# Mutating a nanobody against a YcfA family protein

Target, a YcfA family protein: MPAWKAIKWRELVIFLKEAGFEGPYSGGKHQYLVKGELKLTIPNPHEADISIGLLSKILKQAHISRDEWEKL

Starting nanobody, numbered sequentially rather than by an antibody scheme: QVQLVESGGGLVQAGGSLRLSCAASGSVSSISNMGWYRQAPGKQRDFLAVILSSGWTLYADSVKGRFTISRDNAKNTAYLQMNSLKVEDTAVYYCAARLDENRFKEYWGQGTQVTVSS

Modelled complex:
Amino acid sequence: MPAWKAIKWRELVIFLKEAGFEGPYSGGKHQYLVKGELKLTIPNPHEADISIGLLSKILKQAHISRDEWEKL
Amino acid sequence: QVQLVESGGGLVQAGGSLRLSCAASGSVSSISNMGWYRQAPGKQRDFLAVILSSGWTLYADSVKGRFTISRDNAKNTAYLQMNSLKVEDTAVYYCAARLDENRFKEYWGQGTQVTVSS
């Protein structure tokens, strides 16, 4: 069962791509993905994990519930 | 129950090429993504590449331009074409897969040895 924890940048991007987002695209300081009219900003790739707090904010902006993220 | 079986490993001279295959079998309903990793002696397992059912790919910087991942969704098989091989590519290569119904559960193969001689 997946845990509510810090994750690597690639794991976030893989999940978002599987959820139907297009990208990632470069936005200068940040990257972004698109789904319909929704534009979702994420950090540029780093070796450091994406923190739980940042993950929660990103998923909220993506309209992805904690249940959907943890489901499966 | 899902099993992953890698094949195509072996001994190759530096500058050469190998093509790895990973076939998924068993009670496979739908594979969400498939990927390749490797582990050299005394090192951590490293991500190499992943391919989604849509065909989207992501590569580790260390292999970008030399390795190509592809998949045959009908056969539930992923491939890793490895060109311009270097001695540092010597490792056990592992296939991993995730299914649509449980994208956080990873299935792993037993690995195939790739040895690159100078």

Every structure and binding outcome here is a computational prediction, not a measurement.

## The CDR2 and CDR3 surfaces

It seems that Trp56Tyr+Phe104Arg, placed in the starting nanobody, is inconsequential for predicted binding. Binder Tyr56 covers target Val13 and Lys17, as tryptophan does. Binder Arg104 gives up the phenylalanine's contacts with target Pro2, Phe15 and Trp69, keeps Leu72 and reaches Glu70. A nearby acid may compensate for the lost aromatic packing. The starting design remains the parent, the best design so far.

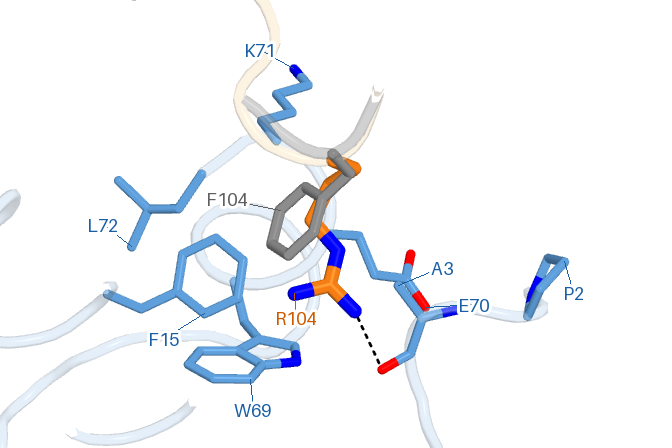
Phe104Arg near target Pro2, Phe15, Trp69, Glu70 and Leu72, with the old side chain gray, the new one orange and target residues blue. The close-ups each come from a single predicted structure, whose polar contacts are dashed; the discussion ignores those that don't recur across predictions.

Mutant Leu52Lys+Leu58Val is predicted to be strongly affinity-lowering and is dropped. In the parent, Leu52 lies against target Lys17 and Glu18, and Leu58 against target Trp9 and Arg10. The mutant cannot be placed reliably on the target. Charge repulsion from Lys17 or valine's shorter reach could be responsible.

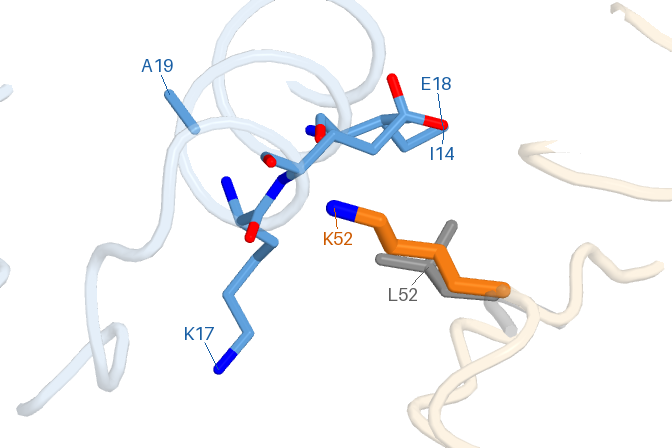
Leu52Lys, laid onto the parent's pose, beside target Ile14, Lys17 and Glu18.

With Asn102Arg, modelled binding rises, and this mutant becomes the parent. Binder Asn102 only grazes target Leu72, and arginine finds no lasting partner. Its neighbors gain contacts, however: binder Arg103 with target Trp69, and binder Phe104 with target Ala3. The benefit may be indirect, through how CDR3 sits.

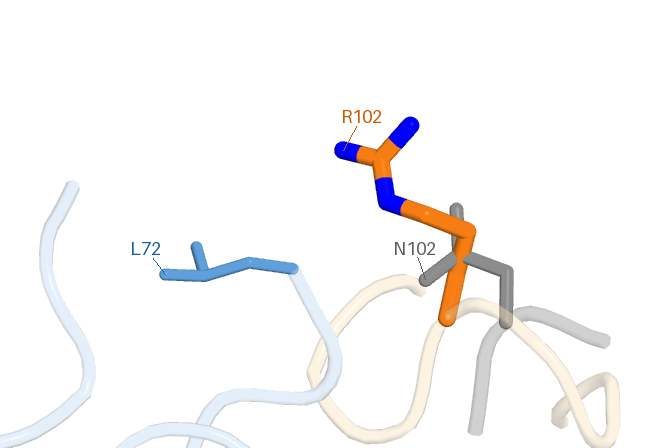
Asn102Arg beside target Leu72.

## Around target Lys17 and Glu18

The predicted affinity of Leu52Ile, set against the parent, comes out even, and the mutation is not kept. Either isomer rests on target Lys17 and Glu18, suggesting room for both branching patterns. Binder Trp56 picks up target Ile14, while binder Arg103 trades its salt bridge with target Glu18 for a hydrogen bond to the Glu68 backbone.

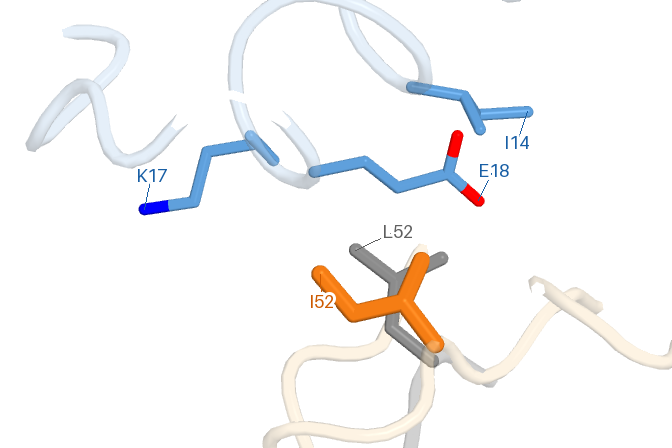
Leu52Ile with target Ile14, Lys17 and Glu18.

Consider Asn33Thr, in CDR1. Relative to the parent, computed affinity is greatly lowered. Binder Asn33 hydrogen-bonds to target Glu18, whereas threonine only brushes Ile14 and Glu18, probably because its hydroxyl cannot reach as far as the amide. Binder Arg103 also leaves target Trp69 for packing and a backbone-to-backbone hydrogen bond with Leu72. The parent keeps Asn33.

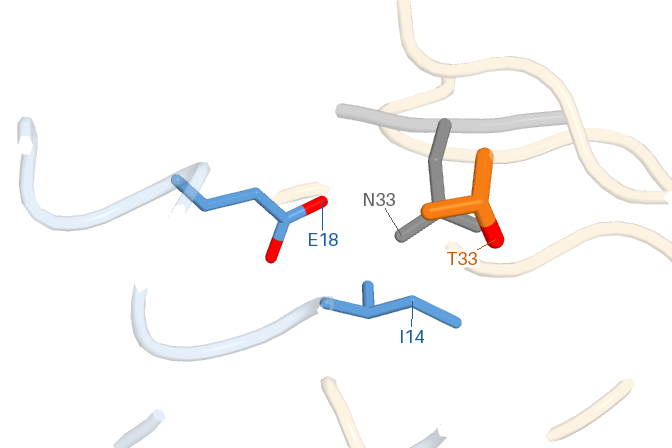
Asn33Thr with target Ile14 and Glu18.

Placed in the parent, Ser32Gly+Leu52Ile appears to make little difference to predicted binding and is set aside. Glycine lacks the hydroxyl of binder Ser32, and the hydrogen bond to target Glu18 disappears. Binder Ile52 still meets target Lys17 and Glu18, and binder Trp56 again gains target Ile14. The bond from position 32 looks more dispensable than that from 33.

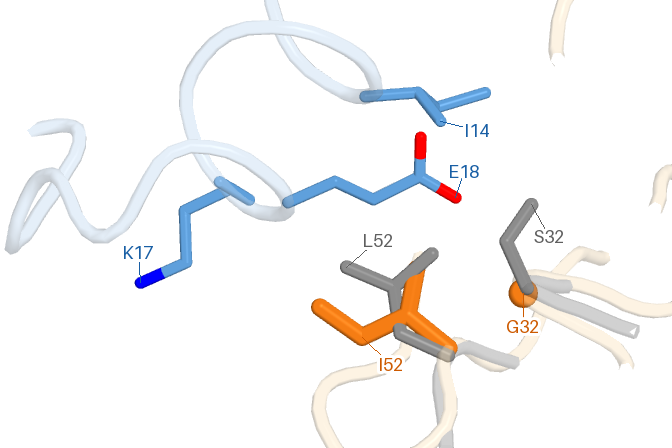
Ser32Gly+Leu52Ile with target Ile14, Lys17 and Glu18.

## The target's C-terminal end and the Trp9–Arg10 patch

Mutant Asp100Ile is computed to be affinity-preserving, and the parent stays. In CDR3, Asp100 makes a backbone hydrogen bond with target Lys71, while isoleucine holds no stable contact. That bond apparently contributes little.

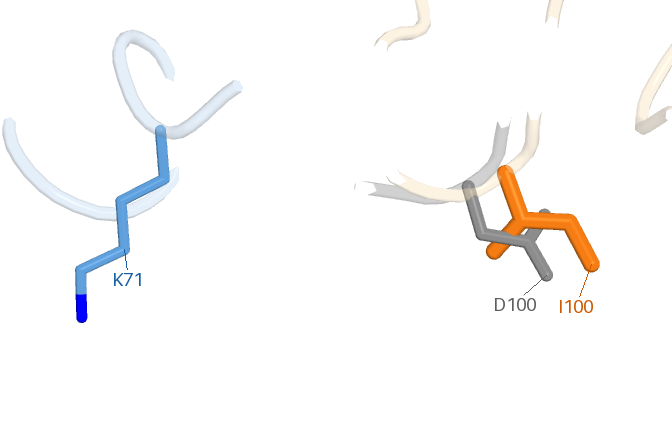
Asp100Ile beside target Lys71.

On trying Ser32Ala+Leu58Ile, modelled binding drops steeply, so neither mutation is kept. The parent's Ser32 bonds to target Glu18 and its Leu58 covers target Trp9 and Arg10, but the mutant has no dependable bound arrangement. Since position 32 can lose its hydroxyl in the glycine mutant, suspicion falls on the shape of Ile58, which branches closer to the backbone than leucine. The pairing leaves this unproven.

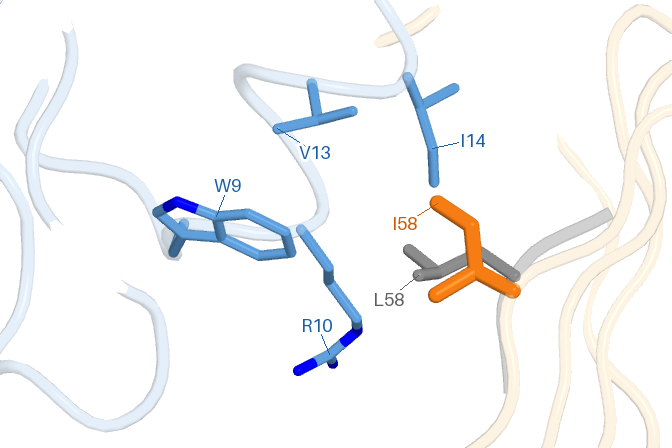
Leu58Ile with target Trp9, Arg10, Val13 and Ile14.

The expected affinity of Arg103Gln comes out far behind the parent's, and the mutant is discarded. Binder Arg103 forms a salt bridge with target Glu18, hydrogen-bonds to the backbones of Glu11 and Trp69, and lies against Phe15, Trp69 and Lys71. With glutamine, no convincing complex emerges. A shorter, neutral side chain plausibly supplies neither the charge nor the bulk to span this site.

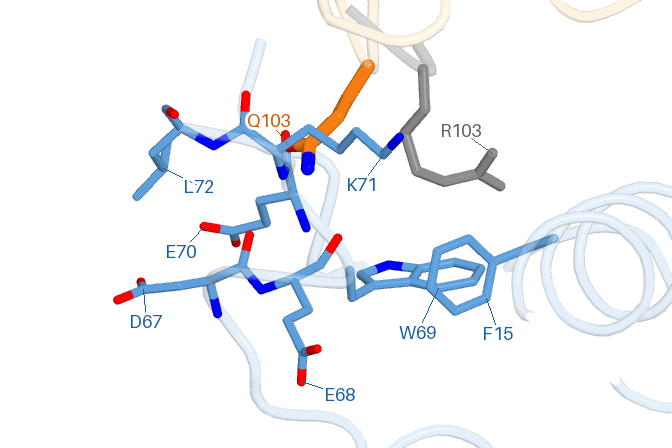
Arg103Gln, laid onto the parent's pose, near target Phe15, Trp69, Lys71 and Leu72.

Consider Leu58Ser+Arg103Lys. Predicted affinity is sharply lowered, and the parent stands. The mutant's position on the target is too uncertain to assign contacts. Serine offers little of leucine's nonpolar surface to target Trp9 and Arg10, while lysine keeps arginine's charge but lacks its flat, multiply hydrogen-bonding tip. Either loss could matter.

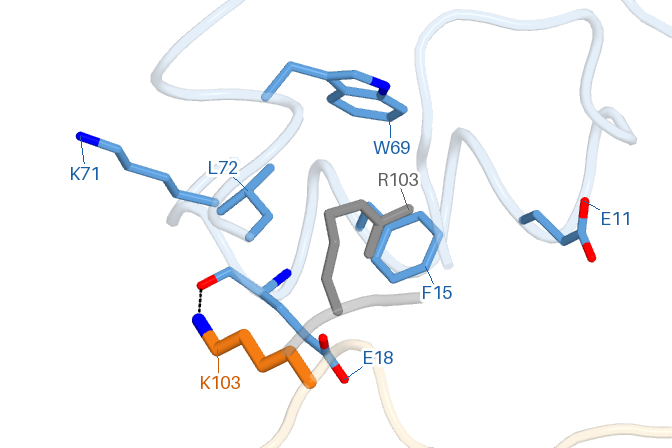
Arg103Lys with target Glu11, Phe15, Glu18 and Trp69.

It seems that Asp100Ile+Arg103Trp is favorable to predicted binding, and both mutations enter the parent. Binder Trp103 gives up arginine's salt bridge and backbone bonds, but nestles against target Glu11, Ile14, Phe15 and Leu72 and hydrogen-bonds to Glu18. Binder Ile100 again loses the bond to target Lys71. Elsewhere, binder Asn33 and Phe104 gain packing with target Glu18 and Leu72, respectively, while binder Leu58 and Phe104 lose target Trp9 and Ala3. Because Asp100Ile alone is neutral in the same parent, tryptophan likely drives the gain: its indole combines a broad nonpolar face with a hydrogen-bond donor.

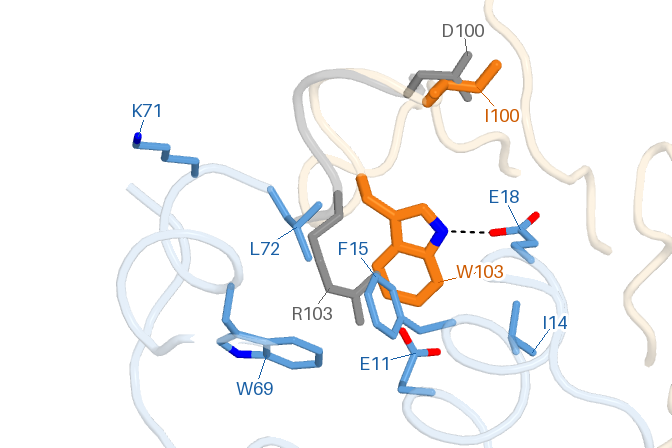
Asp100Ile+Arg103Trp with target Glu11, Ile14, Phe15, Glu18, Lys71 and Leu72.

## CDR1 and CDR2 along the target helix

Mutant Leu52Ile+Leu58Gly is modelled as severely affinity-lowering and is not retained. It has no trustworthy docked position. Glycine removes the binder side chain that rests on target Arg10 and may loosen the backbone. It is the likelier cause, since Ile52 preserves the contacts with target Lys17 and Glu18 in earlier mutants.

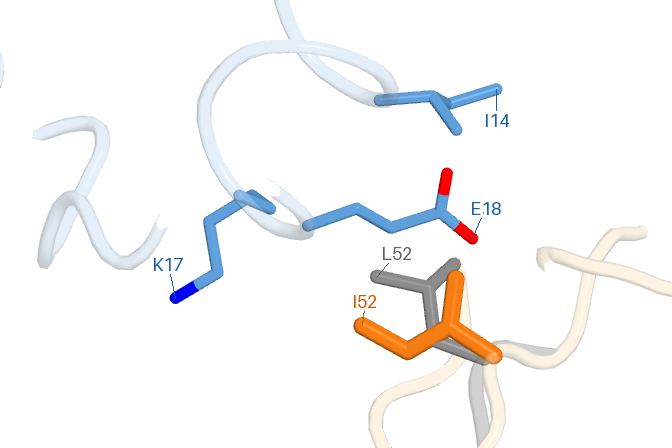
Leu52Ile, laid onto the parent's pose, with target Ile14, Lys17 and Glu18.

With Ser32Asn+Asn33His, computed binding falls a long way, leaving the parent unchanged. Both original binder residues hydrogen-bond to target Glu18, and the mutant's binding mode is unresolved. Larger side chains may crowd this carboxylate or misalign their donors, though their effects cannot be separated.

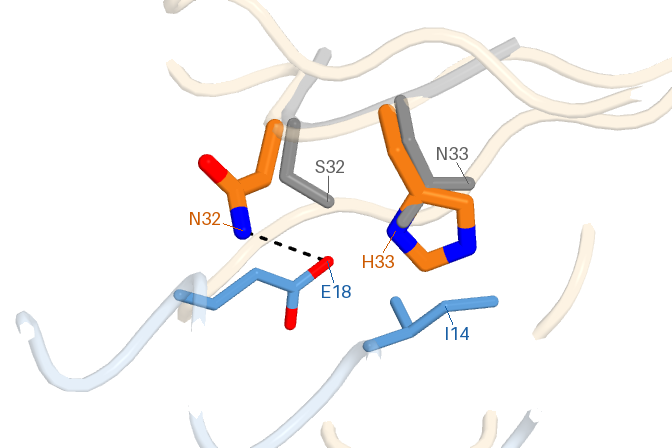
Ser32Asn+Asn33His with target Ile14 and Glu18.

Set against the parent, Val50Ile+Leu52Tyr comes out far behind in predicted affinity and is dropped. Binder Val50 sits on target Ile14, and binder Leu52 on target Lys17 and Glu18. The mutant yields no reliable placement, perhaps because added bulk at either position holds CDR2 away from the helix.

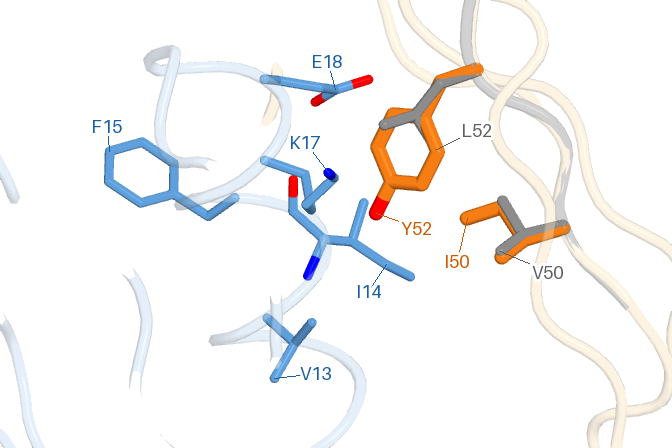
Val50Ile+Leu52Tyr, laid onto the parent's pose, with target Val13, Ile14, Lys17 and Glu18.

Consider Ser32Thr+Leu52Ile. Expected affinity is raised, and this mutant becomes the parent. Binder Thr32 keeps serine's hydrogen bond to target Glu18, and binder Ile52 keeps leucine's packing against target Lys17 and Glu18. Binder Trp56 adds target Ile14, and binder Leu58 recovers target Trp9. These conservative changes may settle the loops more snugly on the helix. Leu52Ile is neutral in an earlier parent, but Ser32Thr is untested alone, so the credit belongs to the pair.

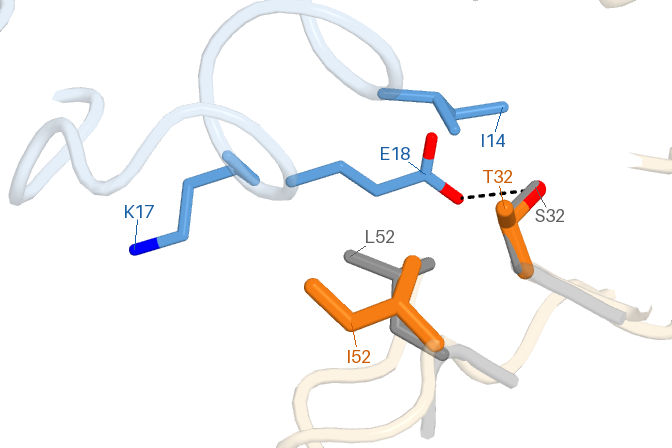
Ser32Thr+Leu52Ile with target Ile14, Lys17 and Glu18.

## The flanks of CDR3 and CDR2

Placed in the parent, Glu101Arg+Phe104Tyr seems unfavorable to predicted binding and is left behind. Binder position 101 merely swaps a glancing contact with target Lys71 for one with Leu72. Binder Phe104 is seated against target Ile7, Trp69 and Leu72, whereas tyrosine only skims Pro2 and Leu72. Its hydroxyl may fit poorly where the ring sits, but the earlier tolerance of Arg104 cautions against blaming polarity alone, and the charge reversal at 101 may contribute.

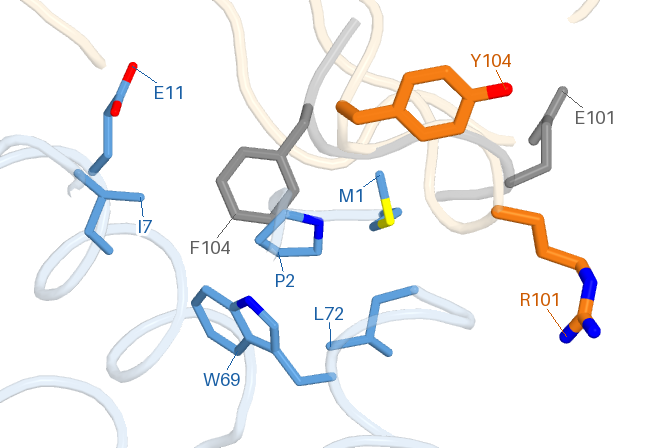
Glu101Arg+Phe104Tyr with target Pro2, Ile7, Trp69 and Leu72.

Mutant Ile52Leu+Arg98Tyr is predicted to lower affinity greatly, so the parent is retained. In the parent, Ile52 contacts target Lys17 and Glu18, and Arg98 forms a salt bridge with target Glu11. The mutant has no well-defined complex. Leucine serves at 52 in earlier parents, which points toward the loss of that charge pair, or tyrosine's ring, as the cause.

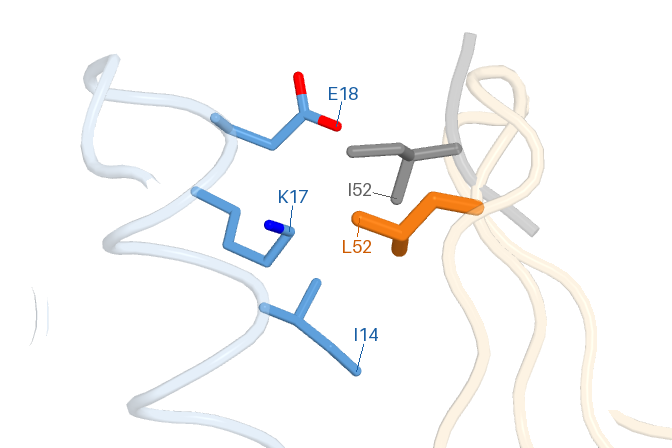
Ile52Leu with target Ile14, Lys17 and Glu18.

On trying Ser53Arg, modelled binding holds steady, and the mutation is not adopted. Neither serine nor arginine at this CDR2 position engages the target persistently, which probably explains why the extra size and charge matter so little.

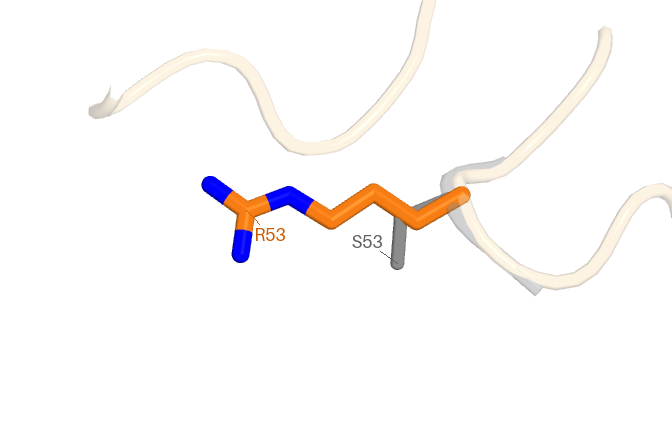
Ser53Arg, with no target residue close enough to be drawn.

## The whole interface

The best design carries Ser32Thr+Leu52Ile+Asp100Ile+Asn102Arg+Arg103Trp. It is predicted to bind far better than the starting nanobody, with moderate confidence in the modelled interface.

Final sequence: QVQLVESGGGLVQAGGSLRLSCAASGSVSSITNMGWYRQAPGKQRDFLAVIISSGWTLYADSVKGRFTISRDNAKNTAYLQMNSLKVEDTAVYYCAARLIERWFKEYWGQGTQVTVSS

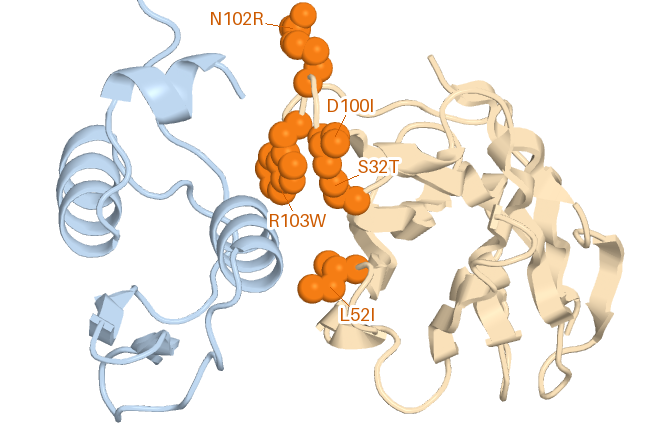
The final complex, with the target pale blue, the binder pale orange and side chains that differ from the start as orange spheres.

The predictions favor a binder that surrounds target Glu18 with hydrogen-bond donors and covers the adjoining helix with nonpolar side chains. The donors are binder Thr32, Asn33 and Trp103, with position 33 apparently less forgiving than 32. Along the helix, binder Phe47, a framework residue, meets target Arg10, and binder Val50 meets target Ile14. A medium aliphatic residue at binder 52 covers target Lys17 and Glu18, an aromatic at 56 covers Val13, Ile14 and Lys17, and leucine at 58 covers Trp9 and Arg10.

In CDR3, the predictions favor arginine at 98 opposite target Glu11, tryptophan at 103 against target Ile14 and Phe15, and phenylalanine at 104 against target Ile7, Trp69 and Leu72. Binder Arg102 seems to help indirectly, while positions 53 and 100 tolerate the replacements tried.

The clearest mutations to avoid are Asn33Thr and glutamine at 103. Paired mutations also argue, less directly, against replacing binder Leu58 or Arg98, putting lysine at 52, enlarging 32 and 33 or 50 and 52 together, and combining Arg101 with Tyr104.